# Shaping a minibinder against an MXAN-0049 immunity protein

The target is an Immunity MXAN-0049 protein domain-containing protein from Microbulbifer, possibly just one domain of it.

Target sequence: MCRRIYKRDGATEADIGILTFCSLVLTEGAWSELKEIAERYGHLLPWQYGERRLWLWNVTNVANVLDRDRSSFNHFGGVSHPVFTADKLTDNPVFKLREDNYTAIYCTYTFRQLIENHNFTGLEFEALDVA

The site is a surface of strands bordered by loops, approached by a helical minibinder of 81 residues.

Starting binder: NEEEEIEEILEKIVMKLLIKFARNWHLYNQNPESERNRKNFKKVIKKIIKKAEDEKFKKFFDDEDTKAFLKLLKDLAEELD

Here is the predicted structure of the unmutated complex.
């Protein structure tokens, strides 16, 4: 099962946020539990926002998992309807696509379950098609 | 109507610039020692900051999440200097 990650509305006190397309934002509590997977599949950057100490997580794992024959694309470099190849998802719990210019963050069940098991707030998961 | 069409054009311009940010952010993170990647990333950051101050585009940058994003961009621009 593959999911697109997006931000839950209005959650300024959330454990995890997203800054416009490109990075997850972790509070200290989320960072303490997620730092191992974050460093394995991306980079963490500490970031001070006012009095808040946050971590930006830039997912750098770019996975070649798209079924291009079944997927739909738009003319300015996006993927309007992604369809993934199931066999290729096994080692990619969280990733980005070159085909959409790295603008969306995707995950498999492994990452979603980690978030739900810790009851971290702030994220929503949209189910996507797998072939 | 003409006003709705103008807004769609302006929104599309902002979206294309943010996609360019995402691409350059990725390239910079792949090789931060590359002077070309660093220069290109700084250039797109400054362009977004400038658009956010432009009266035609200002409304696309008014919410809380976008203000946090603009703060990040200013911080990154300083680090890239």
């Amino acid at each position: 099962m593959c999911r697109r990650i997006y931000k839950r509305d209005g959650a300024t006190e959330a454990d995890i946020g997203i800054l416009t397309f490109c990075s997850l934002v972790l509070t200290e509590g989320a960072w303490s539990e997620l730092k191992e997977i974050a460093e394995r599949y991306g980079h963490l950057l500490p970031w001070q926002y006012g009095e808040r100490r946050l971590w930006l997580w830039n997912v750098t794992n770019v996975a070649n998992v798209l079924d291009r024959d079944r997927s739909s694309f738009n003319h300015f470099g996006g993927v309007s309807h992604p369809v993934f190849t199931a066999d290729k998802l096994t080692d990619n719990p969280v990733f980005k696509l070159r085909e959409d210019n790295y603008t969306a963050i995707y995950c498999t069940y492994t990452f979603r379950q980690l978030i739900e098991n810790h009851n971290f707030t702030g994220l929503e998961f949209e189910a996507l098609d797998v072939a | 109507n003409e006003e709705e069409e103008i807004e769609e054009i302006l929104e599309k311009i902002v979206m294309k610039l943010l996609i360019k940010f995402a691409r350059n952010w990725h390239l910079y993170n792949q090789n931060p020692e590359s002077e070309r990647n660093r220069k290109n990333f700084k250039k797109v950051i400054k362009k977004i900051i400038k658009k956010a101050e432009d009266e035609k585009f200002k409304k696309f940058f008014d919410d809380e999440d976008t203000k946090a994003f603009l703060k990040l961009l200013k911080d990154l621009a300083e680090e890239l200097d």

The binder's first helix runs past target Phe21, Cys22, Asn58 and Tyr102, while its fourth lies against target Leu19, Trp47, Tyr49 and Leu56. All structures and outcomes here come from computation, with nothing measured by experiment. Each candidate edits the incumbent, the best binder so far, and is compared with it.

## The two contact helices

Problem: Does tyrosine in place of Phe21, in the binder's first helix, loosen its hold on the target?

Solution: No, the predicted hold becomes firmer, and this candidate becomes the incumbent. Either ring rests on target Cys22, but hydrogen bonds appear elsewhere: binder Trp25 to target Asn58, binder Asn29 to target His43, and binder Gln30 to the backbone of target Thr60. The hydroxyl may help indirectly, by settling the helix.

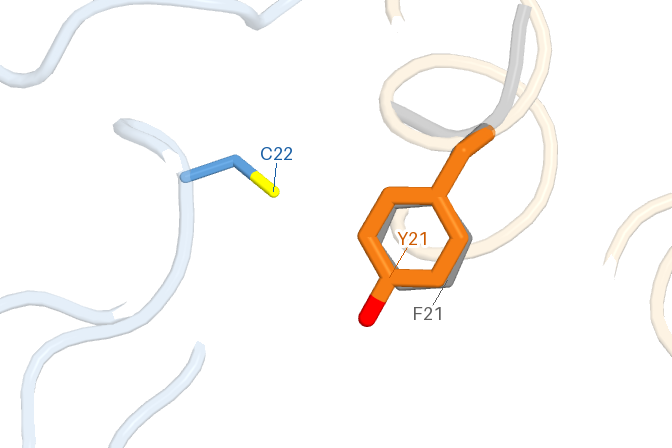
Tyrosine in place of binder Phe21 beside target Cys22, with the old side chain gray, the new one orange and target residues blue. Only one of the repeated predictions is pictured each time, with dashes for its possible hydrogen bonds; only those that persist from model to model count as bonds in the text.

Problem: Are tyrosine in place of Ile19, tryptophan in place of His26 and threonine in place of Lys71 tolerated without loss of affinity?

Solution: No, predicted affinity falls steeply, and no dependable complex emerges. In the incumbent, Ile19 meets target Phe76 and Asn101, His26 meets target Thr60 and Tyr102, and Lys71 meets target Tyr49. Larger rings may crowd the loops, but no single edit can be blamed.

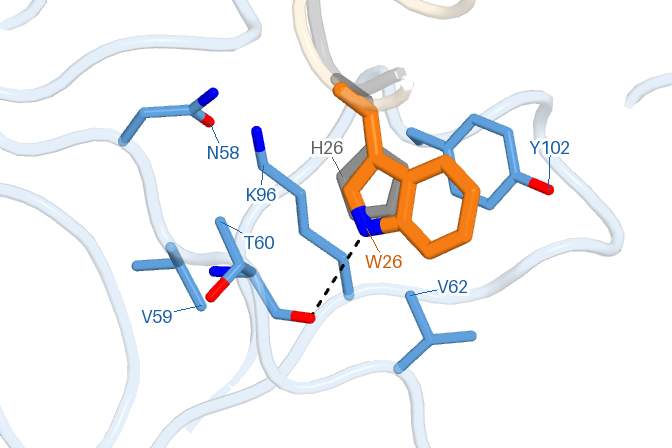
Tryptophan in place of binder His26, near target Thr60, Val62, Lys96 and Tyr102.

Problem: True or false: proline in place of Arg23, with phenylalanine in place of Leu76, changes binding very little.

Solution: False; predicted binding deteriorates badly, leaving the binder's position uncertain. Arg23 lies against target Tyr102, while Leu76 only grazes target Leu45. Proline interrupts helical hydrogen bonding and is the likelier culprit, though it is not tested alone.

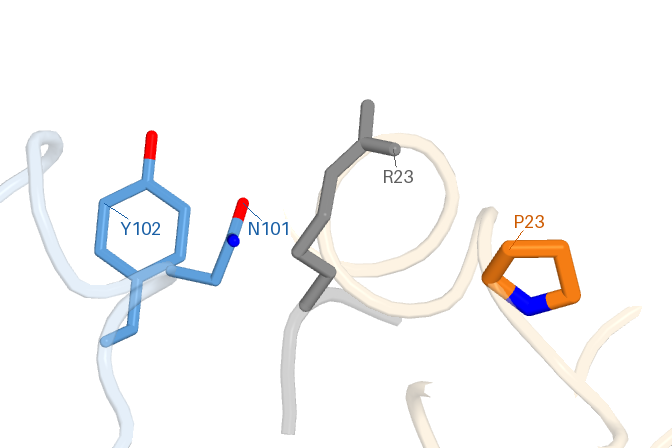
Proline in place of binder Arg23, overlaid on the incumbent's pose near target Asn101 and Tyr102.

Problem: Does glutamate in place of Ala68, in the fourth helix, reduce the binder's hold?

Solution: Yes, the predicted hold is greatly reduced, with no reliable docking. Ala68 sits against target Tyr49. A carboxylate is costly to strip of water and may be unwelcome beside that ring.

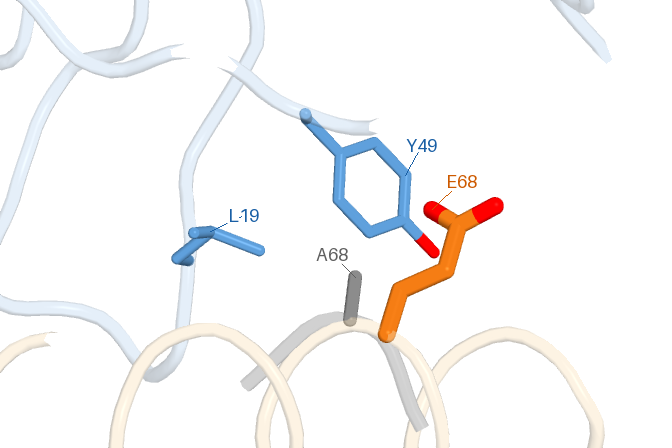
Glutamate in place of binder Ala68, overlaid on the incumbent's pose near target Leu19 and Tyr49.

Problem: Are phenylalanine in place of Tyr21 and phenylalanine in place of Leu72 tolerated?

Solution: No, predicted affinity is lost. Binder Phe72 keeps leucine's contacts with target Leu19, Trp47 and Leu56 and adds Leu45. Position 21 still touches target Cys22, but binder Gln30 loses its hydrogen bond to target Thr60. Undoing the earlier tyrosine edit could itself explain the decline.

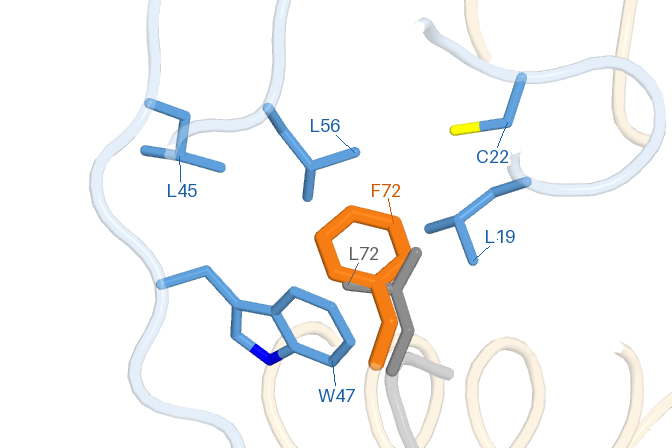
Phenylalanine in place of binder Leu72, among target Leu19, Leu45, Trp47 and Leu56.

Problem: True or false: threonine in place of Leu18, leucine in place of Asn29 and phenylalanine in place of Leu72 change binding very little.

Solution: False; predicted binding deteriorates sharply, and no trustworthy pose is found. The edits disturb Leu18's packing on target Phe21, Asn29's contacts with target His43 and Asn58, and Leu72's hydrophobic seat. Any of them could be responsible.

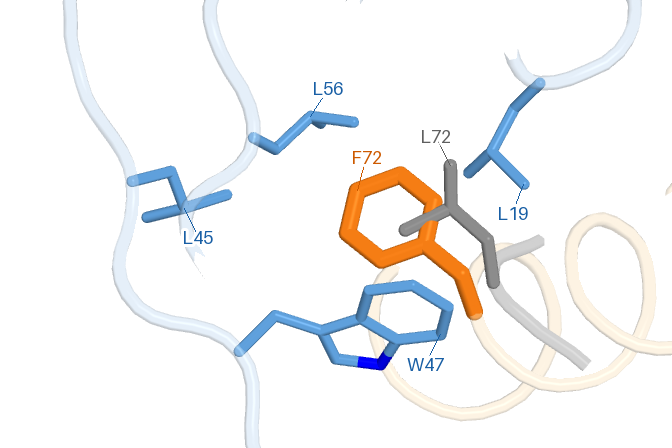
Phenylalanine in place of binder Leu72, shown with target Leu19, Leu45, Trp47 and Leu56.

## The first helix and the target's loops

Problem: Do aspartate in place of Lys12, serine in place of Ala22 and serine in place of Asn29 weaken the hold?

Solution: No, the modelled hold becomes firmer, and all three edits carry forward. Asp12, like the lysine, touches target Phe76. Ser22 adds hydrogen bonds to the backbone of target Asn101 and Tyr102, and Ser29 bonds to target Asn58, replacing asparagine's backbone bond to target His43. Small hydroxyl groups seem suited to these polar spots, although the credit cannot be divided.

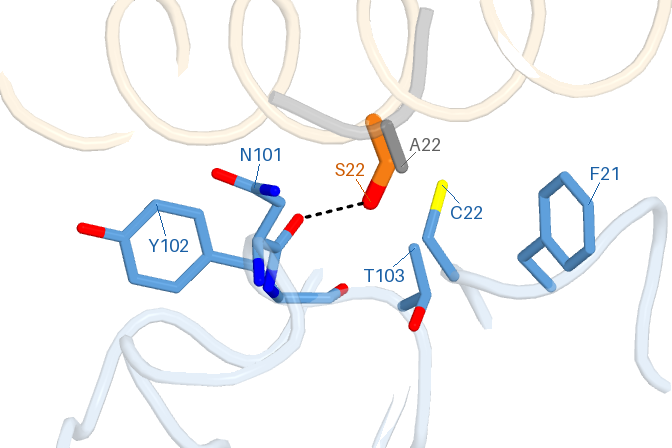
Serine in place of binder Ala22, near target Cys22, Asn101, Tyr102 and Thr103.

Problem: Are glutamate in place of Ser22, phenylalanine in place of His26 and glutamate in place of Asp65 tolerated?

Solution: No, computed affinity drops a long way. Glu22 bonds to target Thr20, Cys22 and Ser23 instead of the Asn101 loop, and Phe26 reaches further, to target Val62 and Lys96. Glu65 touches target Tyr49 but lacks aspartate's salt bridge to target Lys7. The new contacts apparently fail to repay those surrendered.

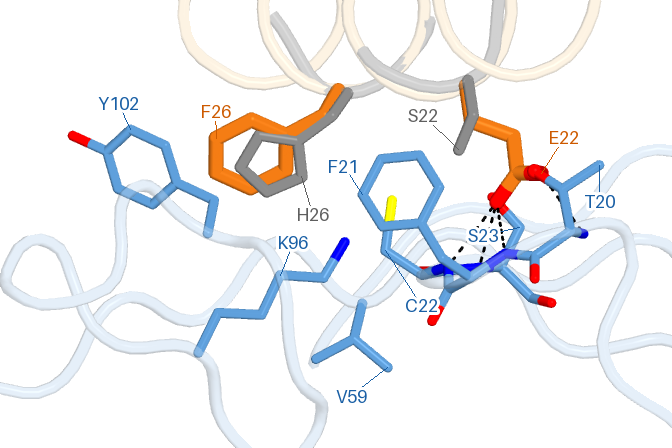
Glutamate in place of binder Ser22 and phenylalanine in place of His26, with the incumbent overlaid on the new pose near target Thr20, Cys22, Ser23 and Tyr102.

Problem: True or false: lysine in place of Leu18, with leucine in place of Glu79, changes binding very little.

Solution: False; predicted binding improves, giving a new incumbent. Lys18 keeps the contact with target Phe21 and reaches Thr103. Leu79 packs against target Leu45, where glutamate had no stable partner. Binder Tyr21, Ile48 and Phe61 also close around target Phe21. Better hydrophobic coverage is a plausible explanation, though neither edit is isolated.

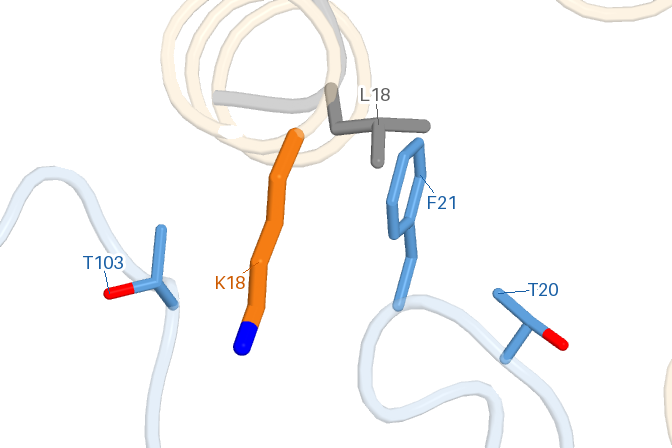
Lysine in place of binder Leu18, near target Thr20, Phe21 and Thr103.

## Around the target's Leu45 and Trp47

Problem: Do alanine in place of Asp12, isoleucine in place of Ala68 and phenylalanine in place of Leu72 reduce the hold?

Solution: Yes, the predicted hold is much reduced. Ala12 scarcely reaches target Phe76. Ile68 adds target Trp47 to its neighbours and Phe72 keeps leucine's partners, but binder Leu79 leaves target Leu45. The combined bulk may prop up the fourth helix.

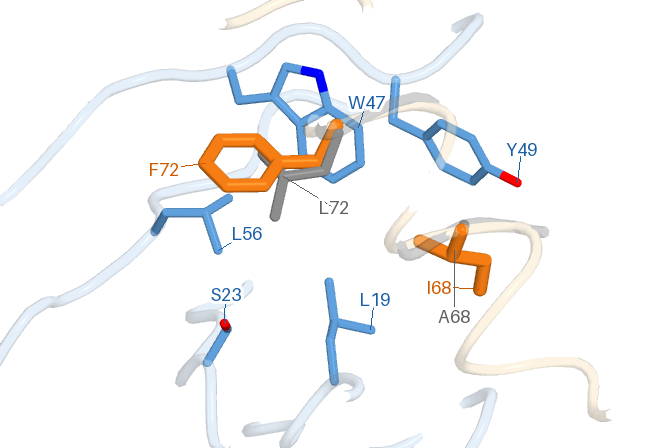
Phenylalanine in place of binder Leu72 and isoleucine in place of Ala68, near target Leu19, Trp47, Tyr49 and Leu56.

Problem: Is tryptophan in place of Tyr28, in the first helix, tolerated without loss of affinity?

Solution: No, modelled affinity is lost. Tryptophan presses against target His43 and Leu45, which tyrosine only brushes, while binder Ser29 loses touch with target His43. The larger ring may gain its contacts at its neighbour's expense.

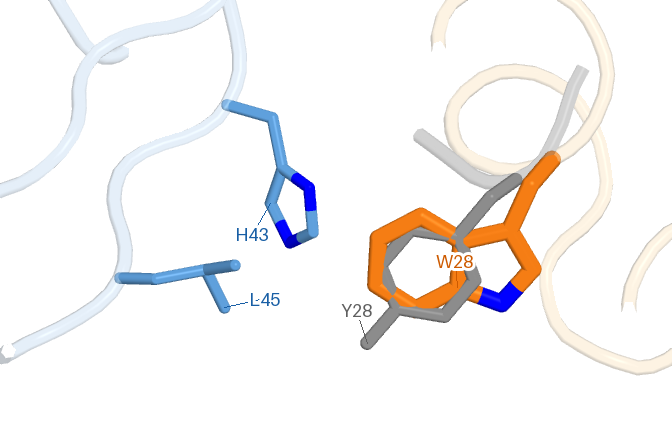
Tryptophan in place of binder Tyr28, beside target His43 and Leu45.

Problem: True or false: lysine in place of Ala68, with phenylalanine in place of Leu79, changes binding very little.

Solution: True, by prediction, so the incumbent stays. Phe79 covers target Leu45 as leucine does. Lys68 keeps target Leu19 and Tyr49 and gains Trp47, but approaches the like charge of target Arg52. Since a long side chain fits here, glutamate's earlier trouble probably involves more than size.

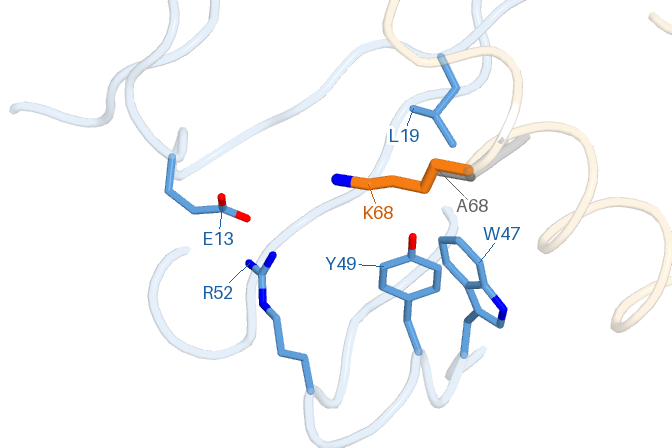
Lysine in place of binder Ala68, near target Leu19, Trp47, Tyr49 and Arg52.

## From the target's Thr60 to its Phe21

Problem: Does valine in place of Gln30, late in the first helix, loosen the hold?

Solution: No, the predicted hold becomes firmer, and the edit is kept. By now glutamine only skims target Thr60. Valine packs against it, and binder Ser29 regains packing on target Asn58. A compact nonpolar group seems to suit threonine's methyl-bearing side chain.

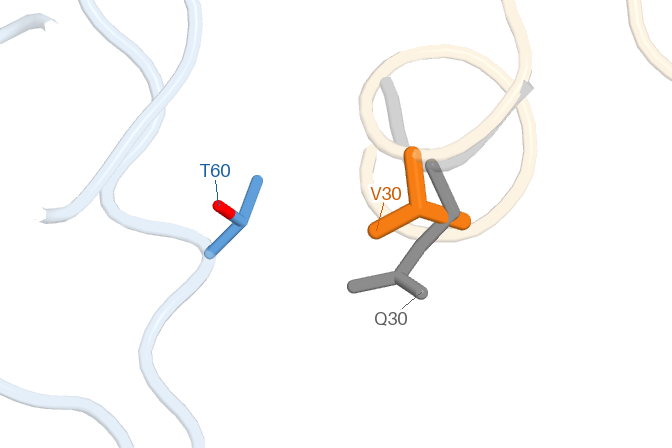
Valine in place of binder Gln30, beside target Thr60.

Problem: Is tyrosine in place of Ser22 tolerated without loss of affinity?

Solution: No, computed affinity declines. Tyrosine retains target Tyr102 and Thr103, and adds Cys22 and a hydrogen bond to the backbone of target Phe21. Yet binder Val14 and Leu17 leave that phenylalanine, and binder Asp12 leaves target Phe76. A large residue here probably wedges the helix away.

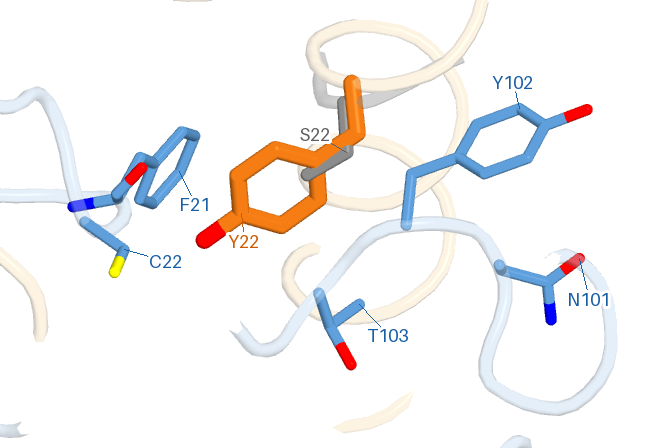
Tyrosine in place of binder Ser22, among target Phe21, Cys22, Tyr102 and Thr103.

Problem: True or false: glutamate in place of Leu17, with valine in place of Ile19, changes binding very little.

Solution: False; predicted binding deteriorates severely. Leu17 touches target Phe21 and Ile19 touches target Asn101, but neither replacement finds a lasting partner. The binder shifts, and its Asp12 and Met15 leave target Phe76. Losing nonpolar surface may unfasten this end of the helix.

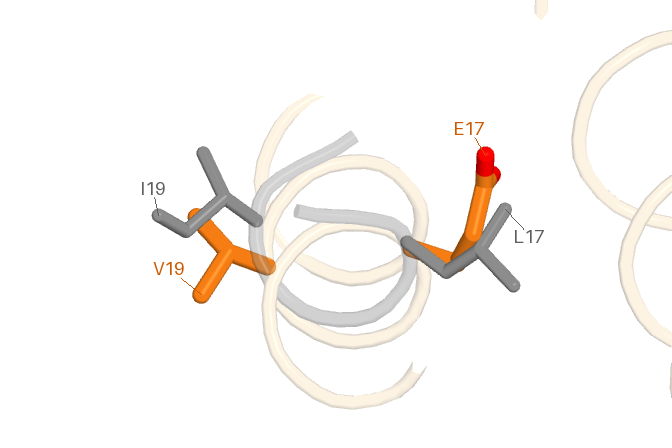
Valine in place of binder Ile19 and glutamate in place of Leu17, with the incumbent overlaid on the new pose.

Problem: Does glutamate in place of Lys18 reduce the hold?

Solution: No, the predicted hold is essentially unaffected, and lysine stays. Both residues lie against target Phe21 and Thr103, suggesting that the carbon stem matters more than the charge at its tip.

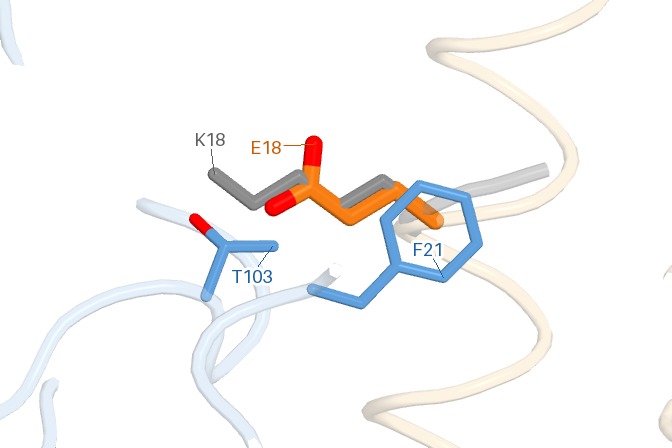
Glutamate in place of binder Lys18, beside target Phe21 and Thr103.

## Facing the target's Leu56 and Phe21

Problem: Are methionine in place of Phe61, proline in place of Leu72 and aspartate in place of Leu76 tolerated?

Solution: No, predicted affinity collapses, with no credible arrangement of the two chains. Phe61 reaches target Phe21 from a loop, Leu72 meets target Trp47 and Leu56, and Leu76 also covers target Leu56. A helix breaker and a charge both look unsuitable on this hydrophobic face.

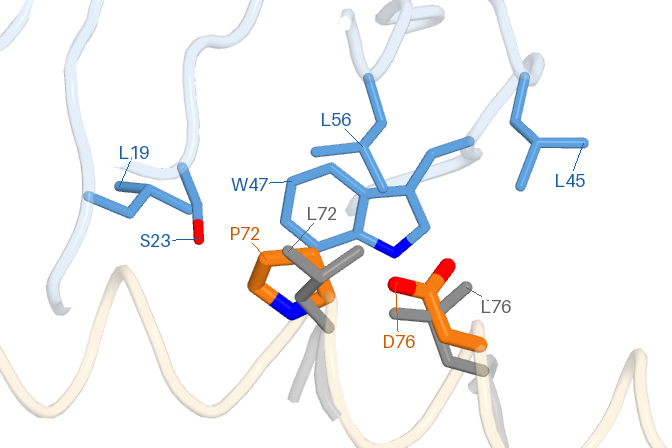
Proline in place of binder Leu72 and aspartate in place of Leu76, overlaid on the incumbent's pose near target Leu45, Trp47 and Leu56.

Problem: True or false: phenylalanine in place of Leu17, phenylalanine in place of Arg23 and arginine in place of Leu72 change binding very little.

Solution: False; predicted binding is far poorer, and the pose is unresolved. Leu17's fit against target Phe21 is altered, Arg23's hydrogen bond to target Asn101 is forfeited, and a charge faces target Trp47 and Leu56. Their separate costs are unknown.

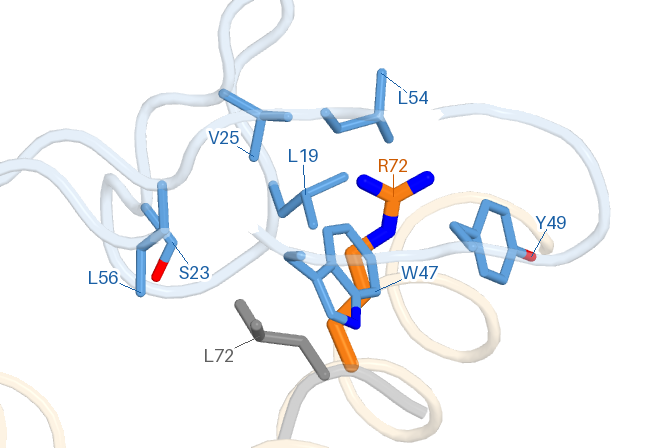
Arginine in place of binder Leu72, overlaid on the incumbent's pose near target Leu19, Trp47 and Leu56.

## What the target asks of a binder

The best design is the candidate that introduces Val30, which also carries Asp12, Lys18, Tyr21, Ser22, Ser29 and Leu79. Its interface is modelled with confidence, and it is predicted to bind far better than the starting binder.

Final binder: NEEEEIEEILEDIVMKLKIKYSRNWHLYSVNPESERNRKNFKKVIKKIIKKAEDEKFKKFFDDEDTKAFLKLLKDLAELLD

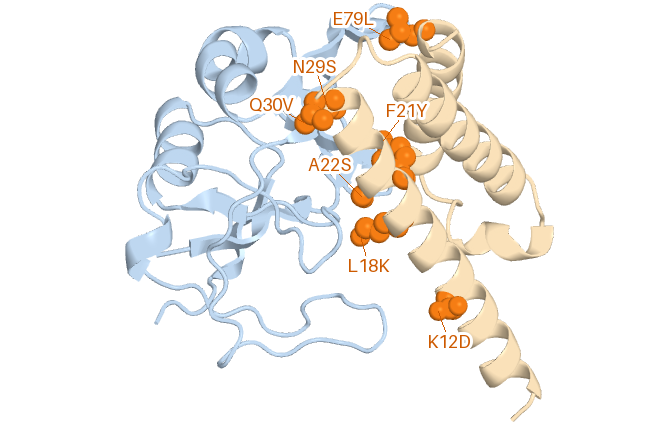
The final complex, with the target pale blue, the binder pale orange and side chains that differ from the start as orange spheres.

The predictions favor a nonpolar cradle for target Phe21, built from binder Val14, Leu17, Tyr21, Ile48, Phe61 and Phe69, with a long side chain of either charge at position 18. Further along the first helix they favor small serines at 22 and 29 and valine against target Thr60. Binder Arg23 and Trp25 supply hydrogen bonds to target Asn101 and Asn58.

On the fourth helix, they favor leucines at 72 and 76 over target Leu56, and leucine or phenylalanine at 79 over target Leu45. Binder Asp65 pairs with target Lys7, and binder Asp75 bonds to target Trp47.

They disfavor glutamate at 68, bulk at 22 and tryptophan at 28. Helical prolines and replacements for Leu72 also look risky, though they appear only alongside other edits. Throughout, an added contact is no guarantee of better predicted binding, especially when it displaces existing ones.